# Side-chain changes in a minibinder against a Paraburkholderia DNA-binding protein

Target, a DNA-binding protein from Paraburkholderia (possibly a single domain of it): MTDDEAGLEARLFVFVRERGYPVAGDGSTNESGAAACLGYASRSTLAKQHACGKLRLRFRMAGRSRWYAIADIARYLSDWRNG

Starting minibinder: SEEEKEVLISAWITALSVLLDLSERLGQDLSIERIQPMKKDGSVKVTIGIELESGTEVEITATLSKREAKNRSVVYRRLAEKLEEALNN

A model of the two together, with the target as the first chain:
């Protein structure tokens, strides 16, 4: 993980907790938290991407909910910005 | 540079917080489309997408200095102004 990714990950972790989204012990958040980190006001954006086969983030299932590692979100955003 | 990267990360986090508050207050489905550094003076250009009820998508942009991009109140005011202009056209 680069310094950019680690710095962004730490900032996203704080953001997620401040907005009241859950964080699991493995550093993941639910789909609503993940959508917010990606700059989507609605969680439905990720749900639509998954349904269409366009979701480029990996996730794990916890019950009926998709959970996304904040580290993966940080890496995705770092690639998206500038490599 | 490390400073440019820090500015972009700070701008991203600030814009996320502002976006969520504005989306809730305005009842609009908003997204951050991009945040781009402006090479010449280190300012940051923020592009916000708006999905209207008609299904039409509109984009707005705001340019913020390095200092402004880290200031939640400034970012909130600047984006709110741009959003209101777009929604009232």
């Amino acid at each position: 993980m680069t310094d950019d990714e680690a710095g962004l990950e730490a900032r996203l972790f704080v953001f997620v907790r401040e907005r009241g989204y859950p964080v699991a012990g493995d550093g993941s958040t639910n789909e609503s938290g993940a959508a917010a980190c990606l700059g989507y006001a609605s969680r439905s954006t990720l749900a639509k991407q998954h349904a269409c086969g366009k979701l480029r983030l990996r996730f794990r299932m916890a019950g009926r909910s998709r959970w996304y590692a904040i580290a993966d979100i940080a890496r995705y955003l770092s690639d998206w910005r500038n490599g | 540079s490390e400073e440019e990267k820090e500015v972009l990360i700070s701008a991203w986090i600030t814009a996320l917080s502002v976006l969520l508050d504005l989306s809730e207050r305005l009842g609009q489905d908003l997204s951050i489309e991009r945040i781009q550094p402006m090479k010449k003076d280190g300012s940051v250009k923020v592009t916000i997408g708006i999905e209207l009820e008609s299904g039409t998508e509109v984009e707005i942009t705001a340019t913020l200095s390095k200092r402004e991009a880290k200031n939640r109140s400034v970012v909130y005011r600047r984006l709110a102004e741009k959003l209101e202009e777009a929604l009232n056209n």

None of these binders was made or assayed, so every structure and binding effect described here is a prediction.

## The first helix and the loop beyond it

The first variant paired D21E with L30M and was predicted to impair binding severely. In the parent, binder Asp21 formed a salt bridge with target Arg19, and Leu30, in the following loop, made a backbone hydrogen bond with target Ala41. The variant had no reliable bound pose. Both changes were conservative in chemistry, and their effects could not be separated. The starting design remained the parent.

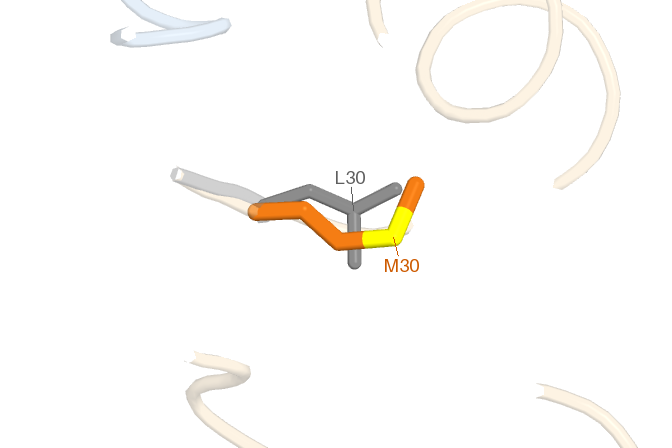
L30M laid onto the parent's pose, with the old side chain gray and the new one orange; target residues, blue in close-ups, are too distant to appear. Throughout, dashed lines are the polar contacts of just the one model drawn; the description keeps to bonds found in a majority of the models.

Together, L19M and E59A were predicted to improve binding. Leu19, on the binder's first helix, had rested against target Gly39, whereas Met19 also reached Tyr40 and Ala41. A flexible, unbranched side chain may follow this target loop more closely. Position 59, on the binder's third strand, had no lasting target contact in either form, although E59A may still have contributed. Both changes were carried forward.

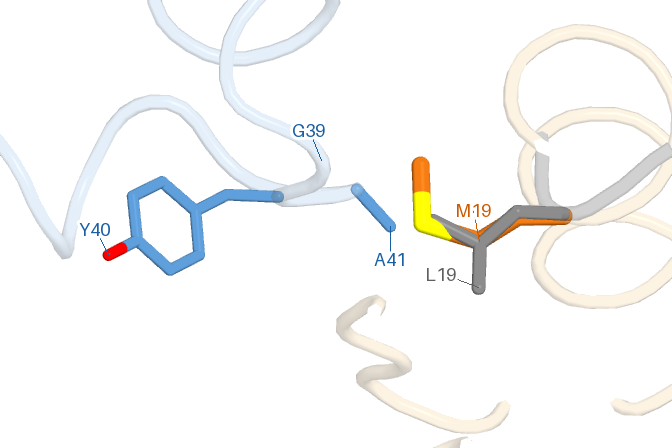
L19M beside target Gly39, Tyr40 and Ala41.

M19W was predicted to impair binding sharply. Where methionine had lain along target Gly39, Tyr40 and Ala41, tryptophan left no dependable pose. Its broad, rigid ring was probably too bulky for a site that accepted leucine and methionine. Met19 stayed.

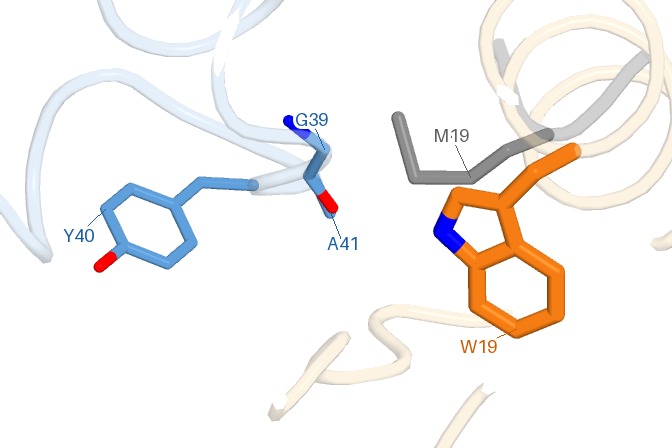
M19W with target Gly39, Tyr40 and Ala41.

For S17R, on the same helix, the prediction was strongly impaired binding. Ser17 had only grazed target Phe15 and Arg19, and the arginine formed a salt bridge with target Glu18. Elsewhere, however, binder Glu6 lost its salt bridge with target Arg11, and binder Met19 lost contact with target Ala41. Those losses may have outweighed the new charge pair in this parent, which was retained.

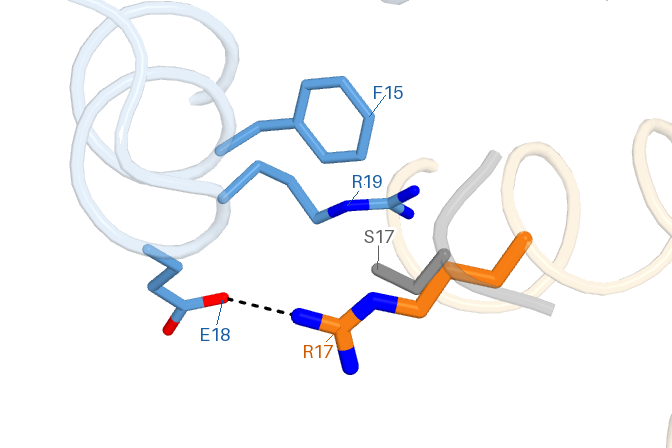
S17R near target Phe15, Glu18 and Arg19.

## The first strand and the helix face

I32V, on the binder's first strand, was predicted to improve binding. Like isoleucine, valine packed against target Gly39 and formed a backbone hydrogen bond with it, so the contacts did not explain the gain. Both residues branch at the beta carbon and suit a strand, and the smaller one may have fitted more easily. This variant became the parent.

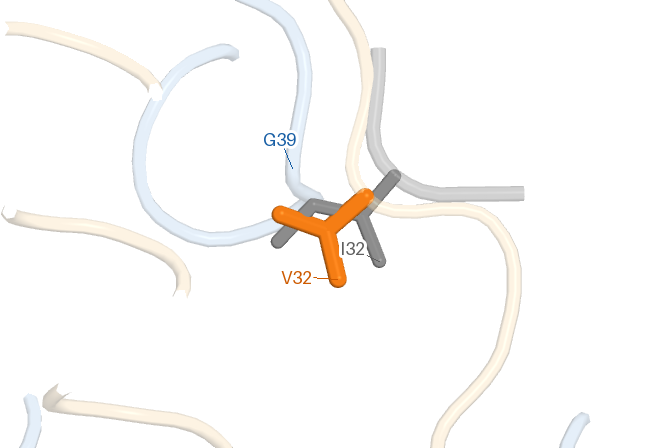
I32V next to target Gly39.

Combining S10D with I35V left predicted binding essentially unchanged. On the first helix, Ser10's hydrogen bond with target Arg11 became a salt bridge from Asp10. On the strand, Ile35 had brushed target Arg81, while Val35 brushed Trp80. Binder Arg72 also traded its proximity to target Arg19 for a salt bridge with Glu18. The added charge pairs brought no net benefit, perhaps because exposed charges are already well served by water. Neither change was kept.

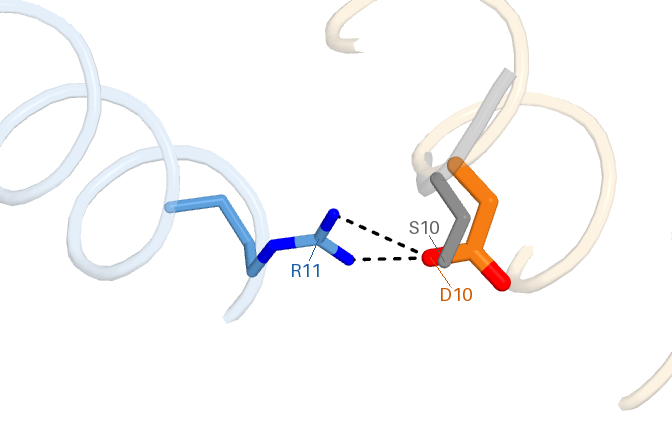
S10D beside target Arg11.

The combination of S17R, I35V and I60V was predicted to improve binding. In place of serine's glancing contacts, Arg17 packed on target Phe15 and paired with Glu18, despite lying near the like-charged Arg11. Val35 lightly touched target Trp80, and position 60, on the third strand, stayed without a steady target contact. Binder Trp12 gained packing against target Trp80 and binder Asp29 against target Ser42, while binder Leu20 lost contact with target Ala36.

S17R had fared badly alone, before Val32 was present, so its effect appeared to depend on the surrounding sequence. The smaller strand residues may have let the helix settle differently, but no single change could be credited. All three entered the parent.

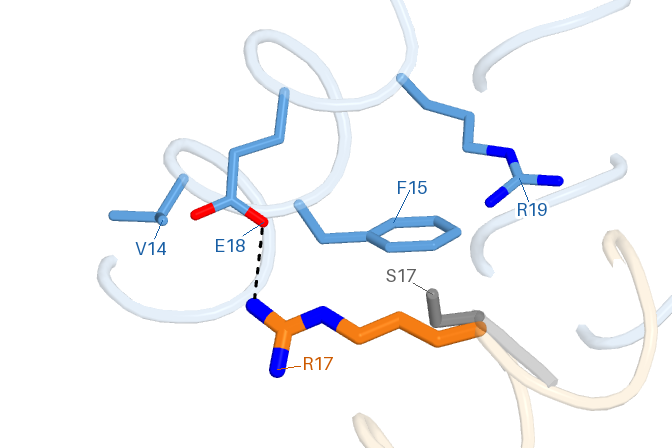
S17R with target Val14, Phe15, Glu18 and Arg19.

A variant carrying I13H and L20Y was predicted to impair binding greatly. On the parent's first helix, Ile13 packed against target Arg11 and Leu12, and Leu20 against target Phe15, Arg19 and Ala41. No trustworthy pose remained. Rings with polar groups may have been poor substitutes for these aliphatic side chains, though either change could have been responsible. Both were discarded.

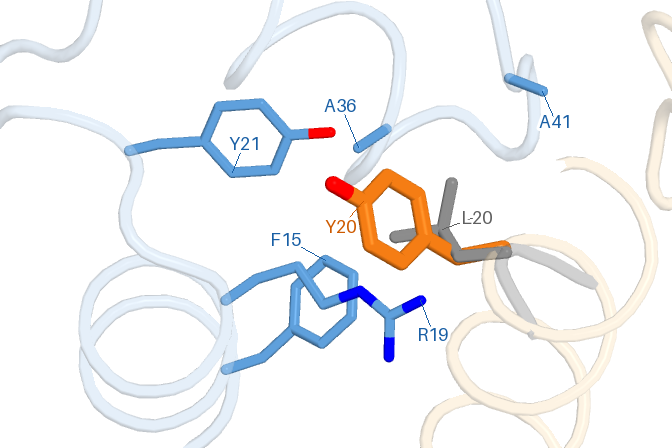
L20Y laid onto the parent's pose, among target Phe15, Arg19, Tyr21, Ala36 and Ala41.

## Along the binder's first strand

With V32A, binding was predicted to be heavily impaired. Valine's packing and backbone hydrogen bond with target Gly39 gave way to an uncertain pose. Alanine can make the same backbone bond, which suggested that the side chain mattered, either by covering the glycine or by holding the strand in shape. Val32 was retained.

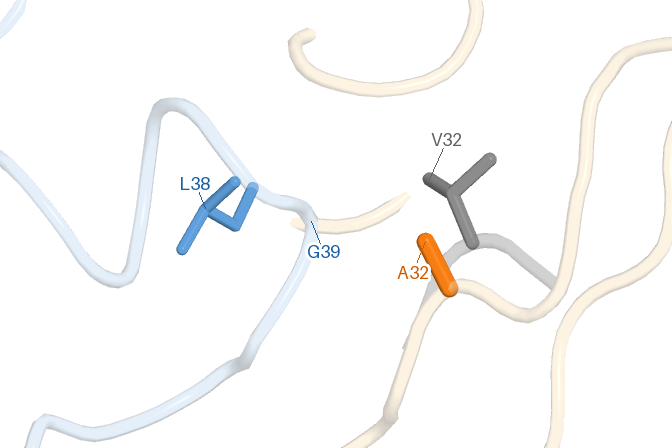
V32A near target Leu38 and Gly39.

P37S, farther along the strand, was also predicted to impair binding severely. Binder Pro37 had no steady target contact, yet the serine variant lacked a reliable pose. Lost contacts offered no explanation, but proline's restricted backbone may have helped to shape the binder. The parent kept its proline.

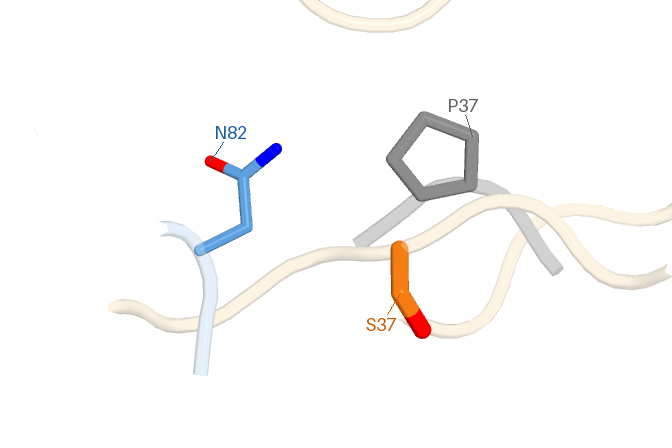
P37S laid onto the parent's pose, near target Asn82.

V32S was predicted to impair binding by a wide margin. Valine had packed and hydrogen-bonded at target Gly39, while serine, like alanine, gave no settled pose. Taken together, the four residues seen here suggested a need for a beta-branched, nonpolar side chain. Valine again stayed.

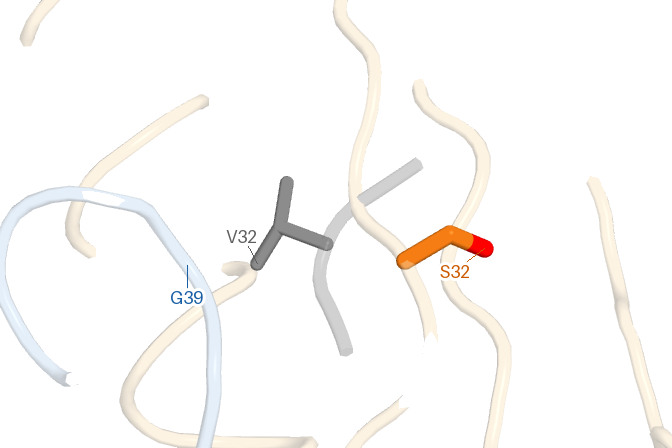
V32S laid onto the parent's pose, beside target Gly39.

The set R17A, R34H and V35I was predicted to impair binding, though less drastically. Ala17 only skimmed target Phe15 and Arg19, giving up arginine's packing on Phe15 and its salt bridge with Glu18. Binder position 34 had no lasting contact as either residue, and Ile35 lost valine's light touch on target Trp80. Binder Trp12 also stopped packing on Trp80.

In exchange, binder Leu20 regained target Ala36, and binder Arg72 left target Arg19 to pair with Glu18. The outcome was consistent with Arg17 and Val35 being useful in this background, without isolating either. The parent stood.

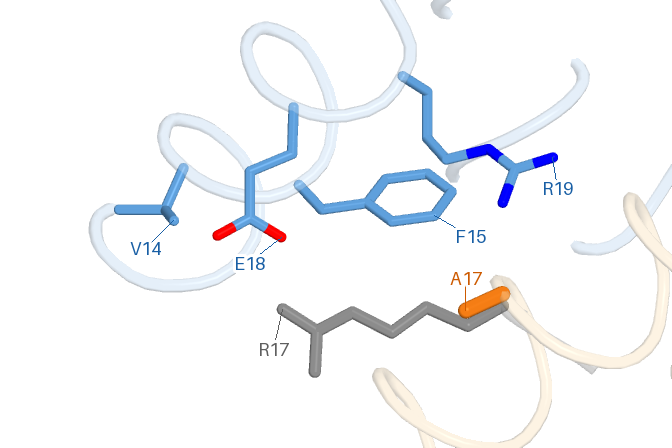
R17A with target Val14, Phe15, Glu18 and Arg19.

## The helix against the target's surface

W12M was predicted to impair binding profoundly. Binder Trp12 had packed against target Leu38, Leu77 and Trp80 while hydrogen-bonding to the backbone of Cys37. With methionine, the binder could not be placed reliably. Methionine has neither the broad ring nor its NH donor, and both probably mattered at this site. Trp12 was kept.

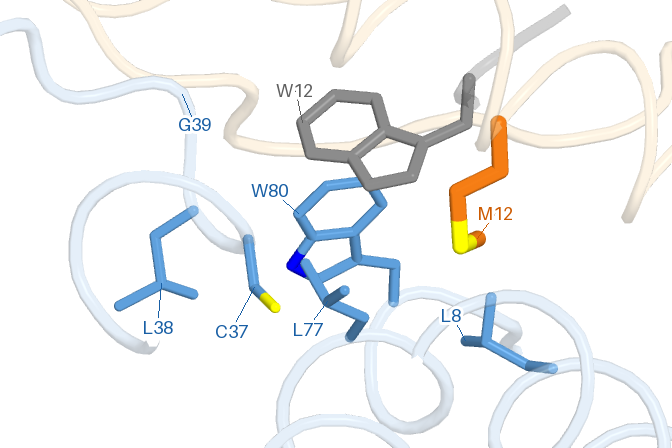
W12M among target Leu8, Cys37, Leu38, Gly39, Leu77 and Trp80.

Pairing L16V with L20Y led to a prediction of badly impaired binding. Binder Leu16 had packed on target Phe15 and Cys37, and Leu20 on target Phe15, Arg19 and Ala41, but the variant had no credible pose. Valine is shorter and less suited to a helix, while tyrosine may have crowded the surface. Both variants containing L20Y fared poorly, though it was never tried alone. The leucines remained.

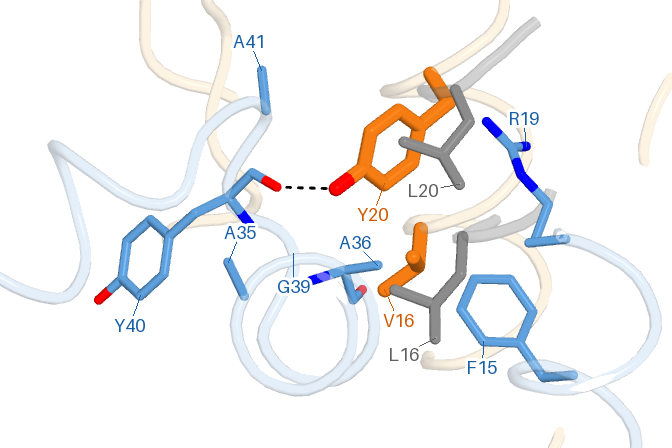
L16V and L20Y near target Phe15, Arg19, Ala36 and the Gly39 to Ala41 loop.

E6R made little difference to predicted binding. In this parent, Glu6, near the start of the helix, made only marginal contact with target Arg11, and Arg6 had no steady partner. Binder Ile9 gained packing against target Asp4. Tolerance of a charge reversal suggested that position 6 contributed little here. The change was not adopted.

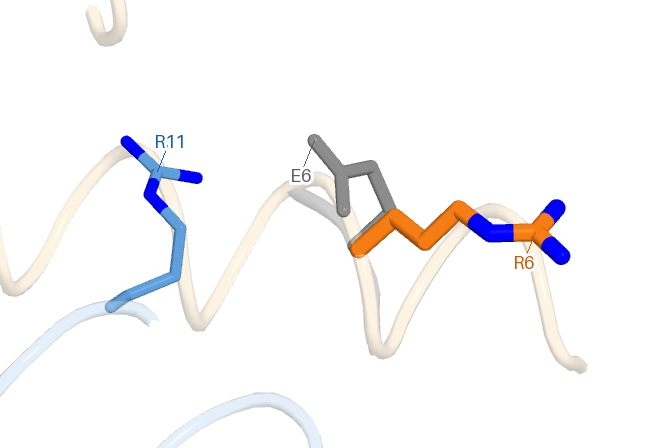
E6R near target Arg11.

I13L together with L30K was predicted to impair binding markedly. Binder Ile13 had packed on target Arg11 and Leu12, and Leu30 had made the backbone hydrogen bond with target Ala41. The variant yielded no dependable pose. Leucine's different branching or lysine's charge could have disturbed the fit, but the two were not separated. The parent was unchanged.

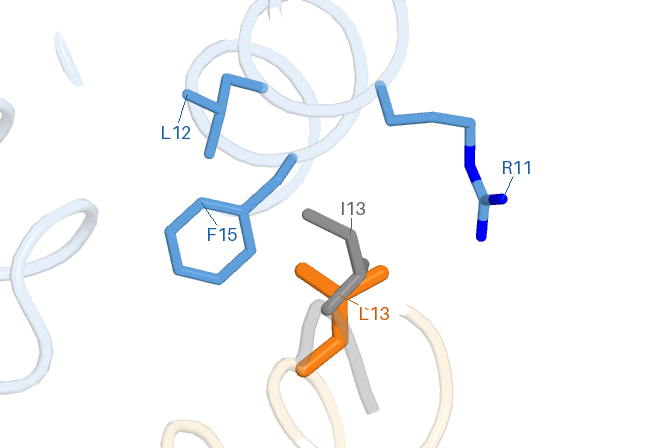
I13L laid onto the parent's pose, with target Arg11, Leu12 and Phe15.

## The interface as a whole

The best design carried S17R, L19M, I32V, I35V, E59A and I60V, and was predicted to bind far better than the starting design.

Its sequence: SEEEKEVLISAWITALRVMLDLSERLGQDLSVERVQPMKKDGSVKVTIGIELESGTEVAVTATLSKREAKNRSVVYRRLAEKLEEALNN

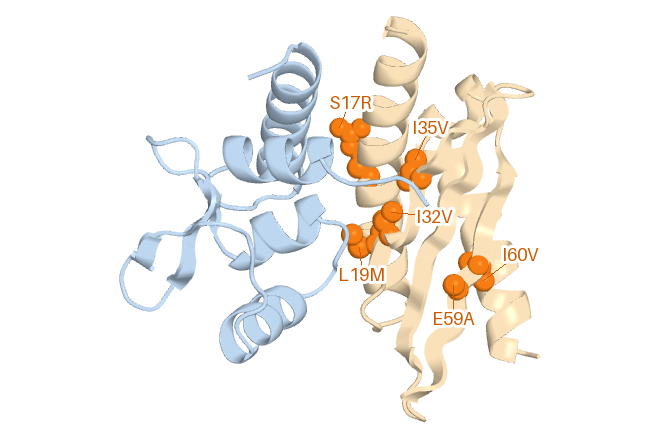
The final complex, with the target pale blue, the binder pale orange and side chains that differ from the start as orange spheres.

Against this target, the predictions favored a largely nonpolar helix face. Binder Trp12 supplied a large ring against target Leu38, Leu77 and Trp80, with a hydrogen bond to Cys37. Aliphatic Ile9, Ile13, Leu16 and Leu20 covered the target helix bearing Leu8, Arg11, Leu12 and Phe15. At the target's Gly39 to Ala41 loop, the preferred design had a flexible methionine at binder position 19, a small beta-branched valine at 32, and backbone hydrogen bonds from positions 30 and 32.

Around this core, binder Lys5, Arg17 and Asp21 paired with target Asp4, Glu18 and Arg19, respectively, although Arg17 was favored only in company with the strand valines. Extra salt bridges were no guarantee of better predicted binding. The predictions argued against tryptophan at 19, alanine or serine at 32, and replacing Trp12 with methionine or Pro37 with serine. Less directly, since those changes came in pairs, they favored leaving binder Ile13, Leu16, Leu20, Asp21 and Leu30 in place.